# Mutating a nanobody against a winged helix-turn-helix regulator

The surface this nanobody covers is mostly helical, with exposed aromatic and aliphatic side chains set among polar and charged ones. It belongs to a winged helix-turn-helix transcriptional regulator from Weissella koreensis.

Target sequence: MMLNDIGGKIKAASLLTDREFTRRVENKKLSATQLRFLKFIVLNRDNNLTTKQIERASLQGHATVSGVLRRLIRDGYTIESVNIHDRREKFIEPTEKGIQLVVANDKYLEIIDTMMLKDVSEDELDLLNRILDKIVTNLSSQI

Starting nanobody: QVQLQESGGGLVQPGGSLRLSCAASGTISSYRQMGWYRQAPGKERELVASIWFSYLKIYAESVEGRFTISRDNVKNTLYLQMNSLKPEDTAMYYCRDLETDSWGQGTQVTVSS

A model of the two together, with the target as the first chain:
């Protein structure tokens, strides 16, 4: 076994976070990742958000992002409209159904954070955030 | 409840730079979405940049490549680095916590030729 398996620890924490979220969410039609995309869209609804902006901002591949957005539209959580200034680009907005789903499930994100951070001091959390930010920056700068 | 206070605005020449700061009275963590908005006279308030976590960043097309949004969770401060400023960047700039829909009072940026 590796002595310094930071990647494995990050993966395990991510998987366990998603499993805990799934256990608590009453409507199991959307994964944690899909709900995070929906929340992003809901919080940016006044900002003329485009599908291109979501793809550019996401660390996931465009096929994965397109699949998530298609699911959200199909299930009535978001709608698309054509960008009047560039007809190849589409705005995306939440529906009332989408907004209500985010509101109904937002508490579980906070509950899981509380569980994850049990016995983690403020100083430890601040250090962890700085370390994770550096890791993301290091891996992102290779583009 | 988060209270937000912007600073760092001023008068600059075209091509100049400014760094805006937004101090928060409550904790702003990397998992809260924060943003900078601007409003020019007679215009609607528009998004300039938003950030979720330390890397999930969105910019208005008019500022992409020139402006950089960032945050310092230790100082509870959101930043906007504004480079290569143009007269059309003249506006009142506001900090927003998108989670609570809380707004600061604004800081004026004026770019005059």
């Amino acid at each position: 076994m590796m002595l310094n398996d930071i990647g494995g620890k990050i993966k395990a924490a991510s998987l366990l976070t998603d499993r805990e979220f799934t256990r608590r969410v009453e409507n199991k039609k959307l994964s944690a990742t899909q709900l995070r995309f929906l929340k992003f869209i809901v919080l940016n609804r006044d900002n003329n958000l485009t599908t291109k902006q979501i793809e550019r901002a996401s660390l996931q591949g465009h096929a994965t992002v397109s699949g998530v957005l298609r699911r959200l539209i199909r299930d009535g959580y978001t709608i698309e409209s054509v960008n009047i200034h560039d007809r190849r680009e589409k705005f995306i907005e939440p529906t009332e159904k989408g907004i209500q789903l985010v509101v109904a499930n937002d508490k579980y994100l906070e509950i899981i954070d509380t569980m994850m951070l049990k016995d983690v001091s403020e100083d430890e959390l601040d250090l962890l955030n700085r370390i994770l930010d550096k890791i993301v920056t290091n891996l992102s700068s290779q583009i | 409840q988060v209270q937000l206070q912007e600073s760092g605005g001023g008068l600059v020449q075209p091509g100049g730079s400014l760094r805006l700061s937004c101090a928060a009275s409550g904790t702003i963590s990397s998992y809260r979405q924060m943003g900078w908005y601007r409003q020019a006279p007679g215009k609607e308030r528009e998004l300039v940049a938003s950030i979720w976590f330390s890397y999930l960043k969105i910019y208005a097309e008019s500022v992409e490549g020139r402006f950089t949004i960032s945050r310092d969770n230790v100082k509870n401060t959101l930043y906007l680095q504004m480079n290569s400023l143009k007269p059309e960047d003249t506006a009142m700039y506001y900090c927003r916590d998108l989670e609570t829909d809380s707004w600061g009072q604004g800081t004026q940026v004026t770019v005059s030729s």

All structures and changes in binding described here come from computation, not experiment. Residues are numbered sequentially along each chain, without an antibody numbering scheme.

At the start, the nanobody's second binding loop, CDR2, lies over the target's Arg36, Phe40 and Ala57, while CDR1 and CDR3 meet at the target's Leu43. Every mutation is in the nanobody, and each mutant is built from and compared with the working design, the best one so far.

## Tyrosine 31 to serine and leucine 98 to tyrosine

Tyr31 in CDR1 only grazes the target's Asp113, and Leu98 in CDR3 rests against the target's Leu43.

Judged against the working design, this mutant's predicted hold is looser. It has no reliable modelled placement, so its contacts cannot be read. A tyrosine ring may be awkward beside Leu43, but either mutation could be responsible, and both are dropped.

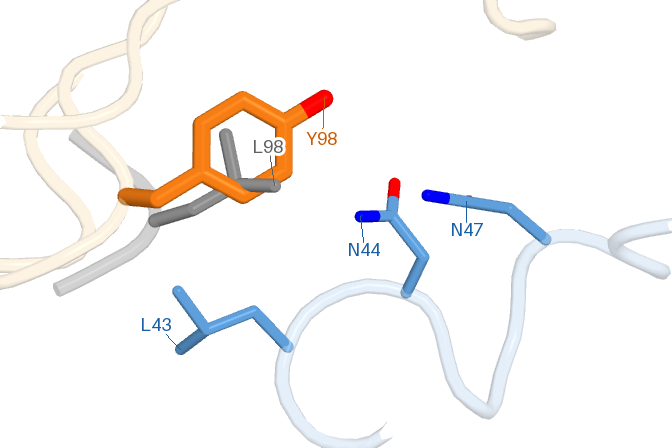
Leucine 98 to tyrosine near Leu43, Asn44 and Asn47, with the old side chain gray, the new one orange and the target's residues blue. The close-ups each come from a single predicted structure, whose polar contacts are dashed; the discussion ignores those that don't recur across predictions.

## Glutamine 33 to valine and leucine 56 to phenylalanine

Gln33 in CDR1 touches the target's Phe40 and Leu43 and hydrogen-bonds to its Asn44. Leu56 in CDR2 lies against the target's Phe40 and Ala57.

I read this pair as a predicted gain for binding. Val33 gives up the hydrogen bond but keeps the nonpolar contacts, and Phe56 additionally reaches the target's Phe37 and Ser58. The nanobody's Leu98 now touches Asn44 too. Fuller hydrophobic coverage probably helps, though the credit cannot be divided. Both mutations enter the working design.

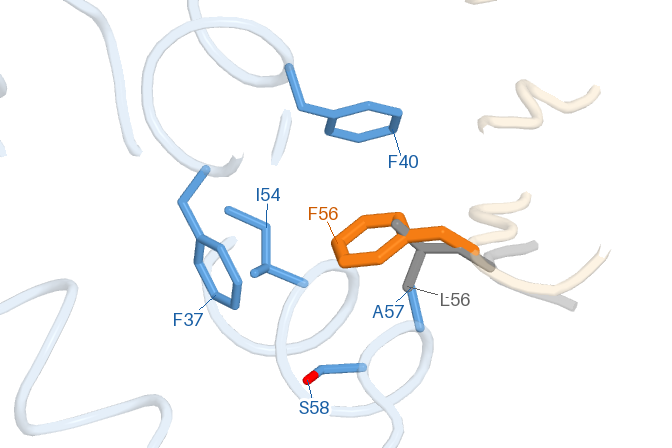
Leucine 56 to phenylalanine among the target's Phe37, Phe40, Ala57 and Ser58.

## Valine 33 to phenylalanine

The newly placed Val33 sits against the target's Phe40 and Leu43.

With phenylalanine here, predicted recognition is poorer. The ring touches the same residues, but the nanobody's Ser50 loses its hydrogen bond to Asn44, and Leu98 leaves Leu43 and Asn44. Although contacts form elsewhere, the bulk seems to displace useful neighbors. Valine stays.

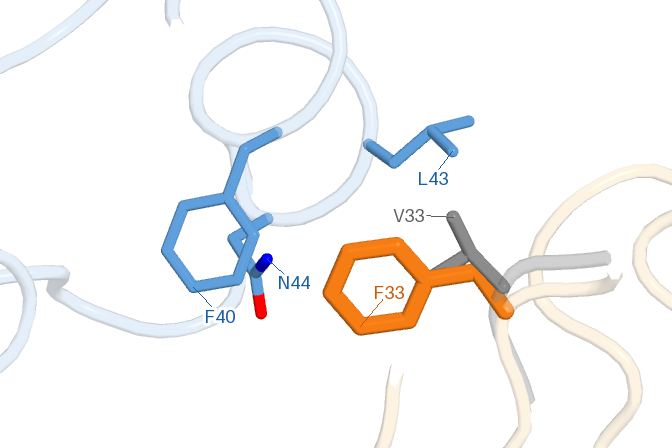
Valine 33 to phenylalanine beside the target's Phe40, Leu43 and Asn44.

## Serine 50 to lysine and tryptophan 52 to arginine

In CDR2, Ser50 hydrogen-bonds to the target's Asn44, and Trp52 leans on the target's Arg36 and Phe40.

This mutant's computed hold is far looser than the working design's, and the model settles on no dependable arrangement. Long, positive side chains are plausibly a poor match for a hydrophobic patch already bordered by arginine and lysine. Neither is kept.

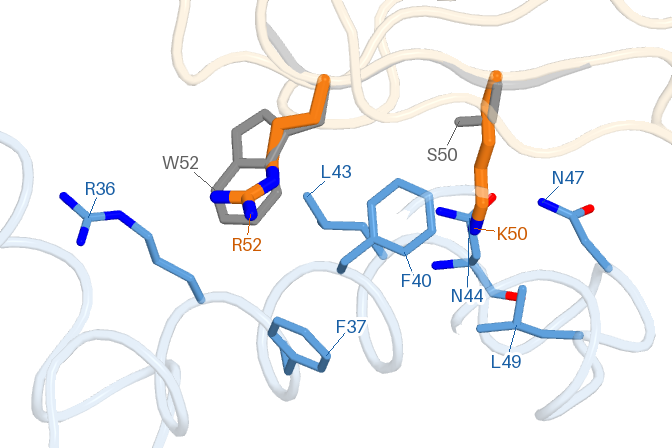
Serine 50 to lysine and tryptophan 52 to arginine, laid onto the earlier design's pose near the target's Arg36, Phe40 and Asn44.

## Tyrosine 31 to arginine

In the working design, Tyr31 touches the target's Leu109.

To my eye, arginine is a non-event for predicted binding. Arg31 trades that contact for a salt bridge with the target's Asp113. Exposed charge pairs often gain little, because both partners already interact well with water. Tyrosine remains.

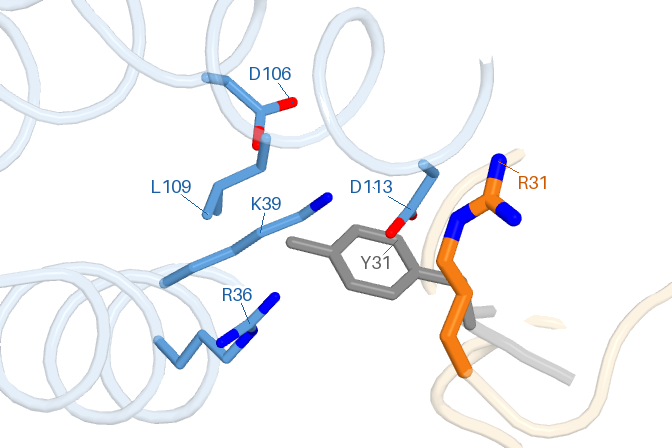
Tyrosine 31 to arginine near the target's Lys39, Leu109 and Asp113.

## Leucine 98 to glycine

Leu98 lies against the target's Leu43 and Asn44.

In the glycine mutant, modelled recognition is poorer. Gly98 makes no lasting contact. The nanobody's Val33 also slips off Phe40, its Ser54 loses a hydrogen bond to Asp133, and its Trp52 picks up Lys39 and Leu43. Having no side chain at all may loosen CDR3 and unsettle the fit. The mutation is set aside.

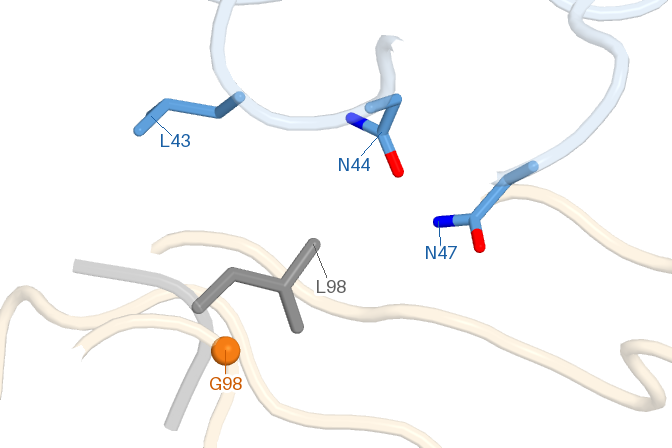
Leucine 98 to glycine beside the target's Leu43, Asn44 and Asn47.

## Tyrosine 31 to histidine and isoleucine 58 to phenylalanine

Tyr31 touches the target's Leu109, while Ile58 in CDR2 nestles against the target's Phe40, Leu49 and Gln53.

Compared with the working design, the predicted grip is weaker. His31 hydrogen-bonds to the target's Asp113 instead, and Phe58 reaches nothing that isoleucine does not. The ring may add bulk without benefit, but the contacts do not single out a cause. Both are dropped.

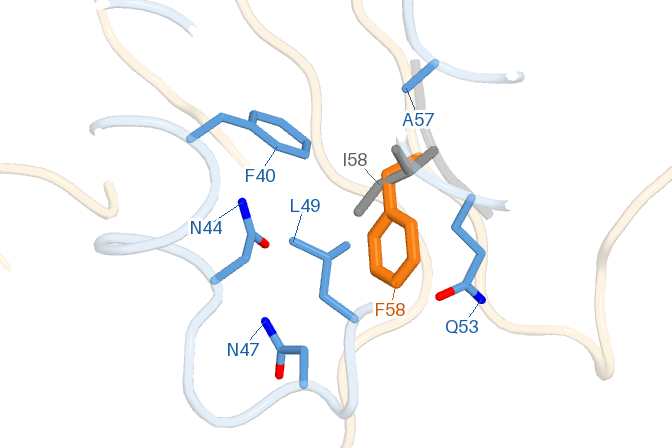
Isoleucine 58 to phenylalanine near the target's Phe40, Leu49 and Gln53.

## Lysine 57 to isoleucine and leucine 98 to isoleucine

Lys57 in CDR2 just brushes the target's Ala57, and Leu98 touches the target's Leu43 and Asn44.

I count this pair as a loss for computed binding. Ile57 stays marginal, Ile98 keeps only Leu43, and the nanobody's Val33 parts from Phe40. Isoleucine branches close to the backbone, which could shift either loop. The working design is unchanged.

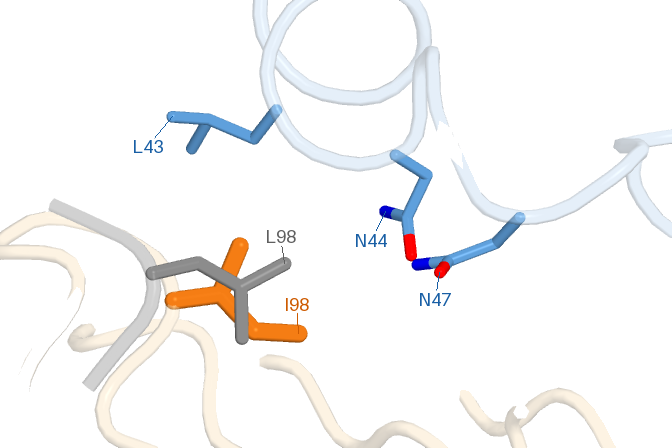
Leucine 98 to isoleucine beside the target's Leu43 and Asn44.

## Phenylalanine 56 to histidine

Phe56 fills a site formed by the target's Phe37, Phe40, Ala57 and Ser58.

In the histidine mutant, predicted recognition declines. His56 hydrogen-bonds to the backbone of Ala57 but loses the packing, and a salt bridge between the nanobody's Arg96 and the target's Asp46 does not compensate. The site appears to favor a nonpolar ring, so phenylalanine stays.

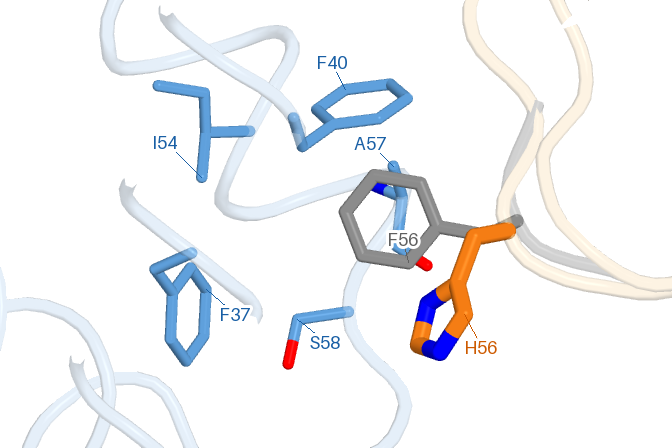
Phenylalanine 56 to histidine among the target's Phe37, Phe40, Ala57 and Ser58.

## Leucine 98 to alanine

Alanine trims Leu98, which meets the target's Leu43 and Asn44, to a methyl group.

Judged against the working design, the modelled hold is neither firmer nor looser, although Ala98 only skims Leu43. Leucine's contacts therefore seem dispensable, and glycine's cost more likely reflects backbone flexibility. With nothing gained, leucine stays.

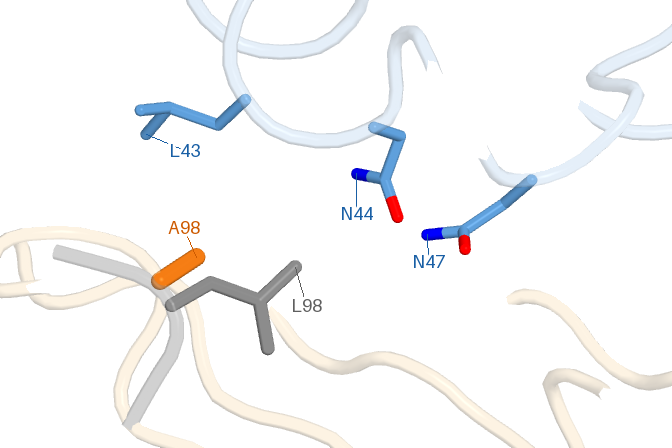
Leucine 98 to alanine near the target's Leu43 and Asn44.

## Tryptophan 52 to leucine

Trp52 sets its broad ring system against the target's Arg36 and Phe40.

As I see it, leucine is a large gain for predicted binding. Leu52 keeps both partners, and CDR1 engages more fully: Tyr31 makes a backbone hydrogen bond to the target's Lys39 and touches Glu110, while Val33 also meets Lys39. The nanobody's Glu61 moves away from the like-charged Glu89, though Ser54 loses its bond to Asp133. The smaller side chain probably lets the surfaces settle closer. Leu52 joins the working design.

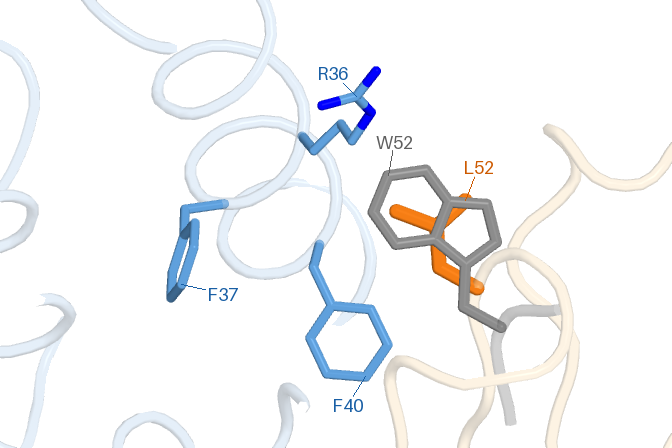
Tryptophan 52 to leucine beside the target's Arg36, Phe37 and Phe40.

## Glutamate 99 to aspartate

Glu99 in CDR3 forms a salt bridge with the target's Lys39, touches Leu43 and lies near the similarly charged Asp106.

In the aspartate mutant, computed recognition is intact. Asp99 loses Leu43 but keeps the salt bridge and the proximity to Asp106, suggesting that side-chain length matters little here. Glutamate is retained.

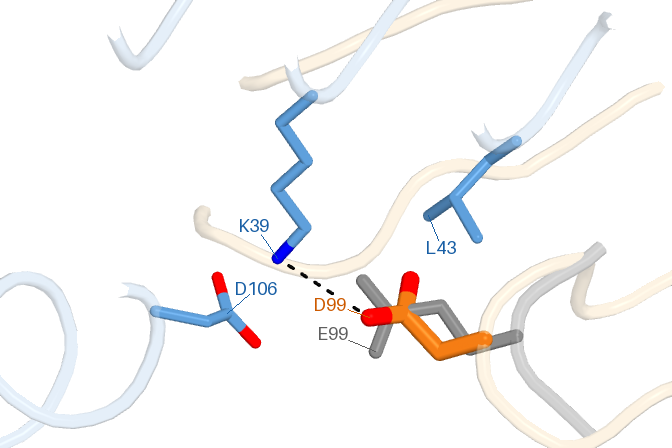
Glutamate 99 to aspartate near the target's Lys39, Leu43 and Asp106.

## Leucine 52 to tyrosine and lysine 57 to glutamine

Leu52 contacts the target's Arg36 and Phe40. The nanobody's Lys57 now shares a backbone-to-backbone hydrogen bond with the target's Ala57.

Against the working design, this mutant's predicted hold is looser. Tyr52 keeps the same partners, but Gln57 merely brushes Ala57. The nanobody's Val33 leaves Lys39, Phe53 leaves Arg36, and Tyr55 swaps Leu59 for Arg36. Renewed crowding at position 52 would fit the tryptophan result, though glutamine may contribute. Neither is kept.

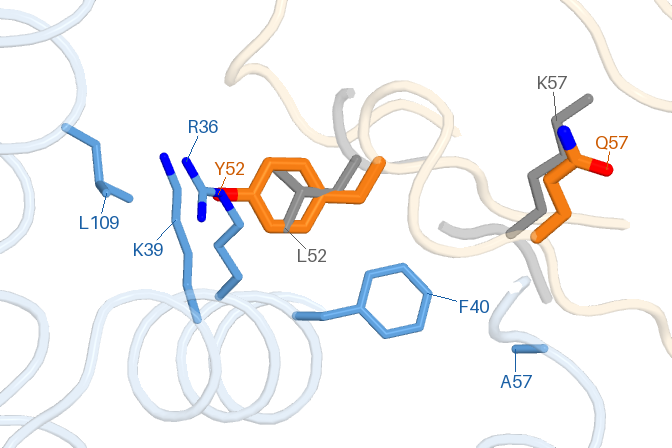
Leucine 52 to tyrosine and lysine 57 to glutamine near the target's Arg36, Phe40 and Ala57.

## Isoleucine 51 to leucine and tyrosine 55 to phenylalanine

In CDR2, Ile51 has only slight contact with the target's Phe40, and Tyr55 rests on the target's Leu59.

I take this pair to be a loss for modelled binding. Both new residues touch what the old ones do, so the contacts leave the result unexplained. Both mutations are discarded.

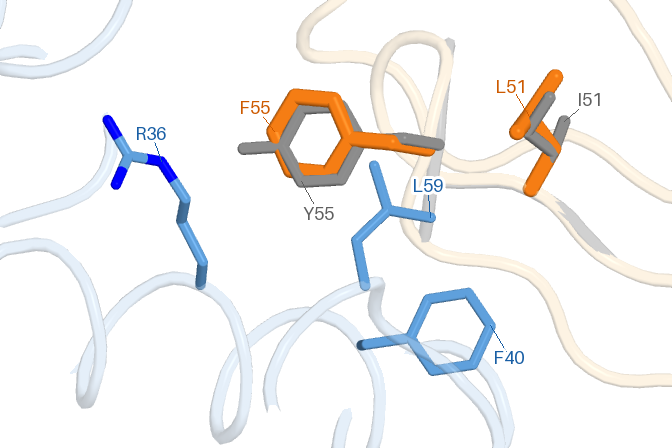
Isoleucine 51 to leucine and tyrosine 55 to phenylalanine near the target's Arg36, Phe40 and Leu59.

## Tyrosine 31 to serine and glutamate 99 to aspartate

Tyr31 now spans the target's Leu109, Glu110 and Asp113, hydrogen-bonding to Asp113 and, through its backbone, to Lys39. Glu99 pairs with Lys39 and touches Leu43.

In this mutant, predicted recognition is preserved. Ser31 keeps the backbone bond and Leu109, and Asp99 keeps its salt bridge. The nanobody's Ser29 and Ser30 take over at Glu110 and Asp113, apparently standing in for the ring. The working design stays as it is.

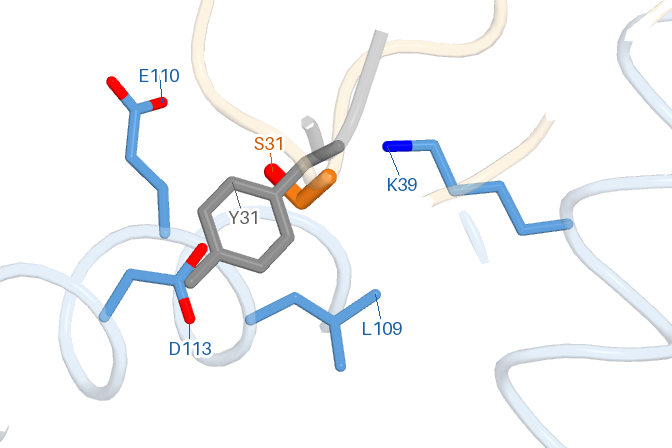
Tyrosine 31 to serine near the target's Lys39, Leu109, Glu110 and Asp113.

## Phenylalanine 53 to glycine and isoleucine 58 to valine

In CDR2, Phe53 leans on the target's Arg36, and Ile58 touches the target's Phe40 and Gln53.

Measured against the working design, the predicted hold is firmer. Gly53 has no stable contact, and Val58 keeps isoleucine's partners. However, the nanobody's Tyr31 now hydrogen-bonds to Arg36, and its Tyr55 bonds to Asp133 and touches Val136. Removing the ring may give these tyrosines room to settle, though this pair alone cannot establish that. Both mutations are carried forward.

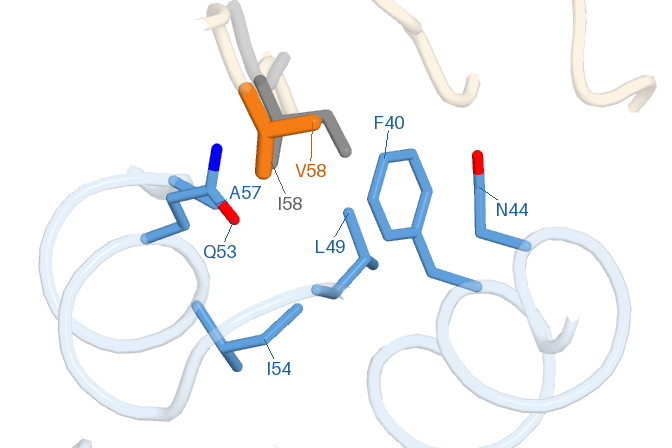
Isoleucine 58 to valine near the target's Phe40, Leu49 and Gln53.

## Valine 58 to isoleucine

This mutation restores the original residue where Val58 meets the target's Phe40 and Gln53, leaving Gly53 in place.

In my reading, it makes no real difference to computed binding. Ile58 touches the same residues, which points to Gly53 as the source of the preceding gain. Valine stays.

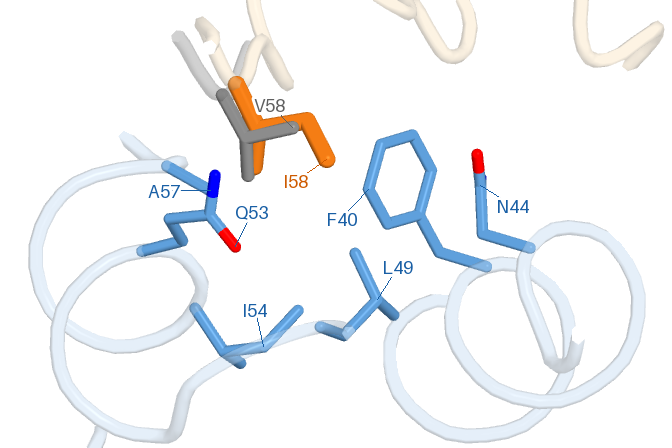
Valine 58 to isoleucine near the target's Phe40 and Gln53.

## Serine 50 to methionine and phenylalanine 56 to tyrosine

Ser50 touches the target's Phe40 and hydrogen-bonds to Asn44. Phe56 sits among the target's Phe37, Phe40, Ala57 and Ser58.

In this mutant, predicted recognition is far poorer, and no trustworthy binding geometry emerges. Methionine may overfill the serine's space, or tyrosine's hydroxyl may be buried without a partner. The effects cannot be separated, and both mutations are dropped.

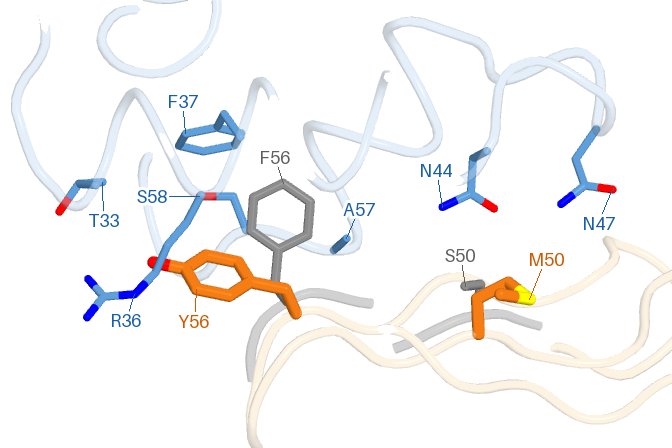
Serine 50 to methionine and phenylalanine 56 to tyrosine near the target's Phe37, Asn44, Ala57 and Ser58.

## The resulting design

The best design overall carries glutamine 33 to valine, tryptophan 52 to leucine, phenylalanine 53 to glycine, leucine 56 to phenylalanine and isoleucine 58 to valine. It is predicted to bind far better than the starting nanobody, with a confidently modelled interface.

Final nanobody: QVQLQESGGGLVQPGGSLRLSCAASGTISSYRVMGWYRQAPGKERELVASILGSYFKVYAESVEGRFTISRDNVKNTLYLQMNSLKPEDTAMYYCRDLETDSWGQGTQVTVSS

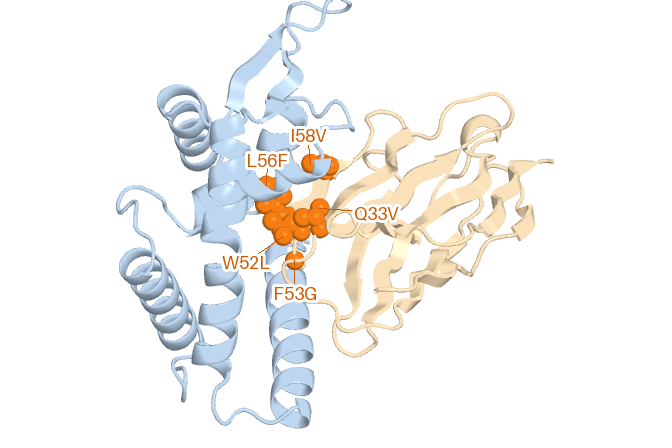
The whole final complex, with the target pale blue, the nanobody pale orange and side chains that differ from the start as orange spheres.

## What this target wants from a binder

The predictions favor well-fitted nonpolar side chains around the target's Phe40. On the nanobody, that means compact valine at 33, leucine at 52, valine or isoleucine at 58, and phenylalanine at 56 reaching toward the target's Phe37. They also favor glycine at 53 and keeping the small Ser50, which hydrogen-bonds to the target's Asn44.

Polar contacts surround this center. The nanobody's Tyr31 bonds to Arg36, Lys39 and Asp113, Tyr55 to Asp133, and the backbone of Lys57 to the target's Ala57, while Glu99 and Glu64 pair with Lys39 and Arg56. Parts of this rim are forgiving in the models: position 31 accepts arginine or serine, 98 accepts alanine, and 99 accepts either acidic residue.

The predictions disfavor large rings at 33 and 52, histidine at 56 and glycine at 98. Long side chains at 50 are also suspect, although they appear only alongside other mutations. On this surface, making room for neighboring residues seems to help more than adding bulk or an isolated polar bond.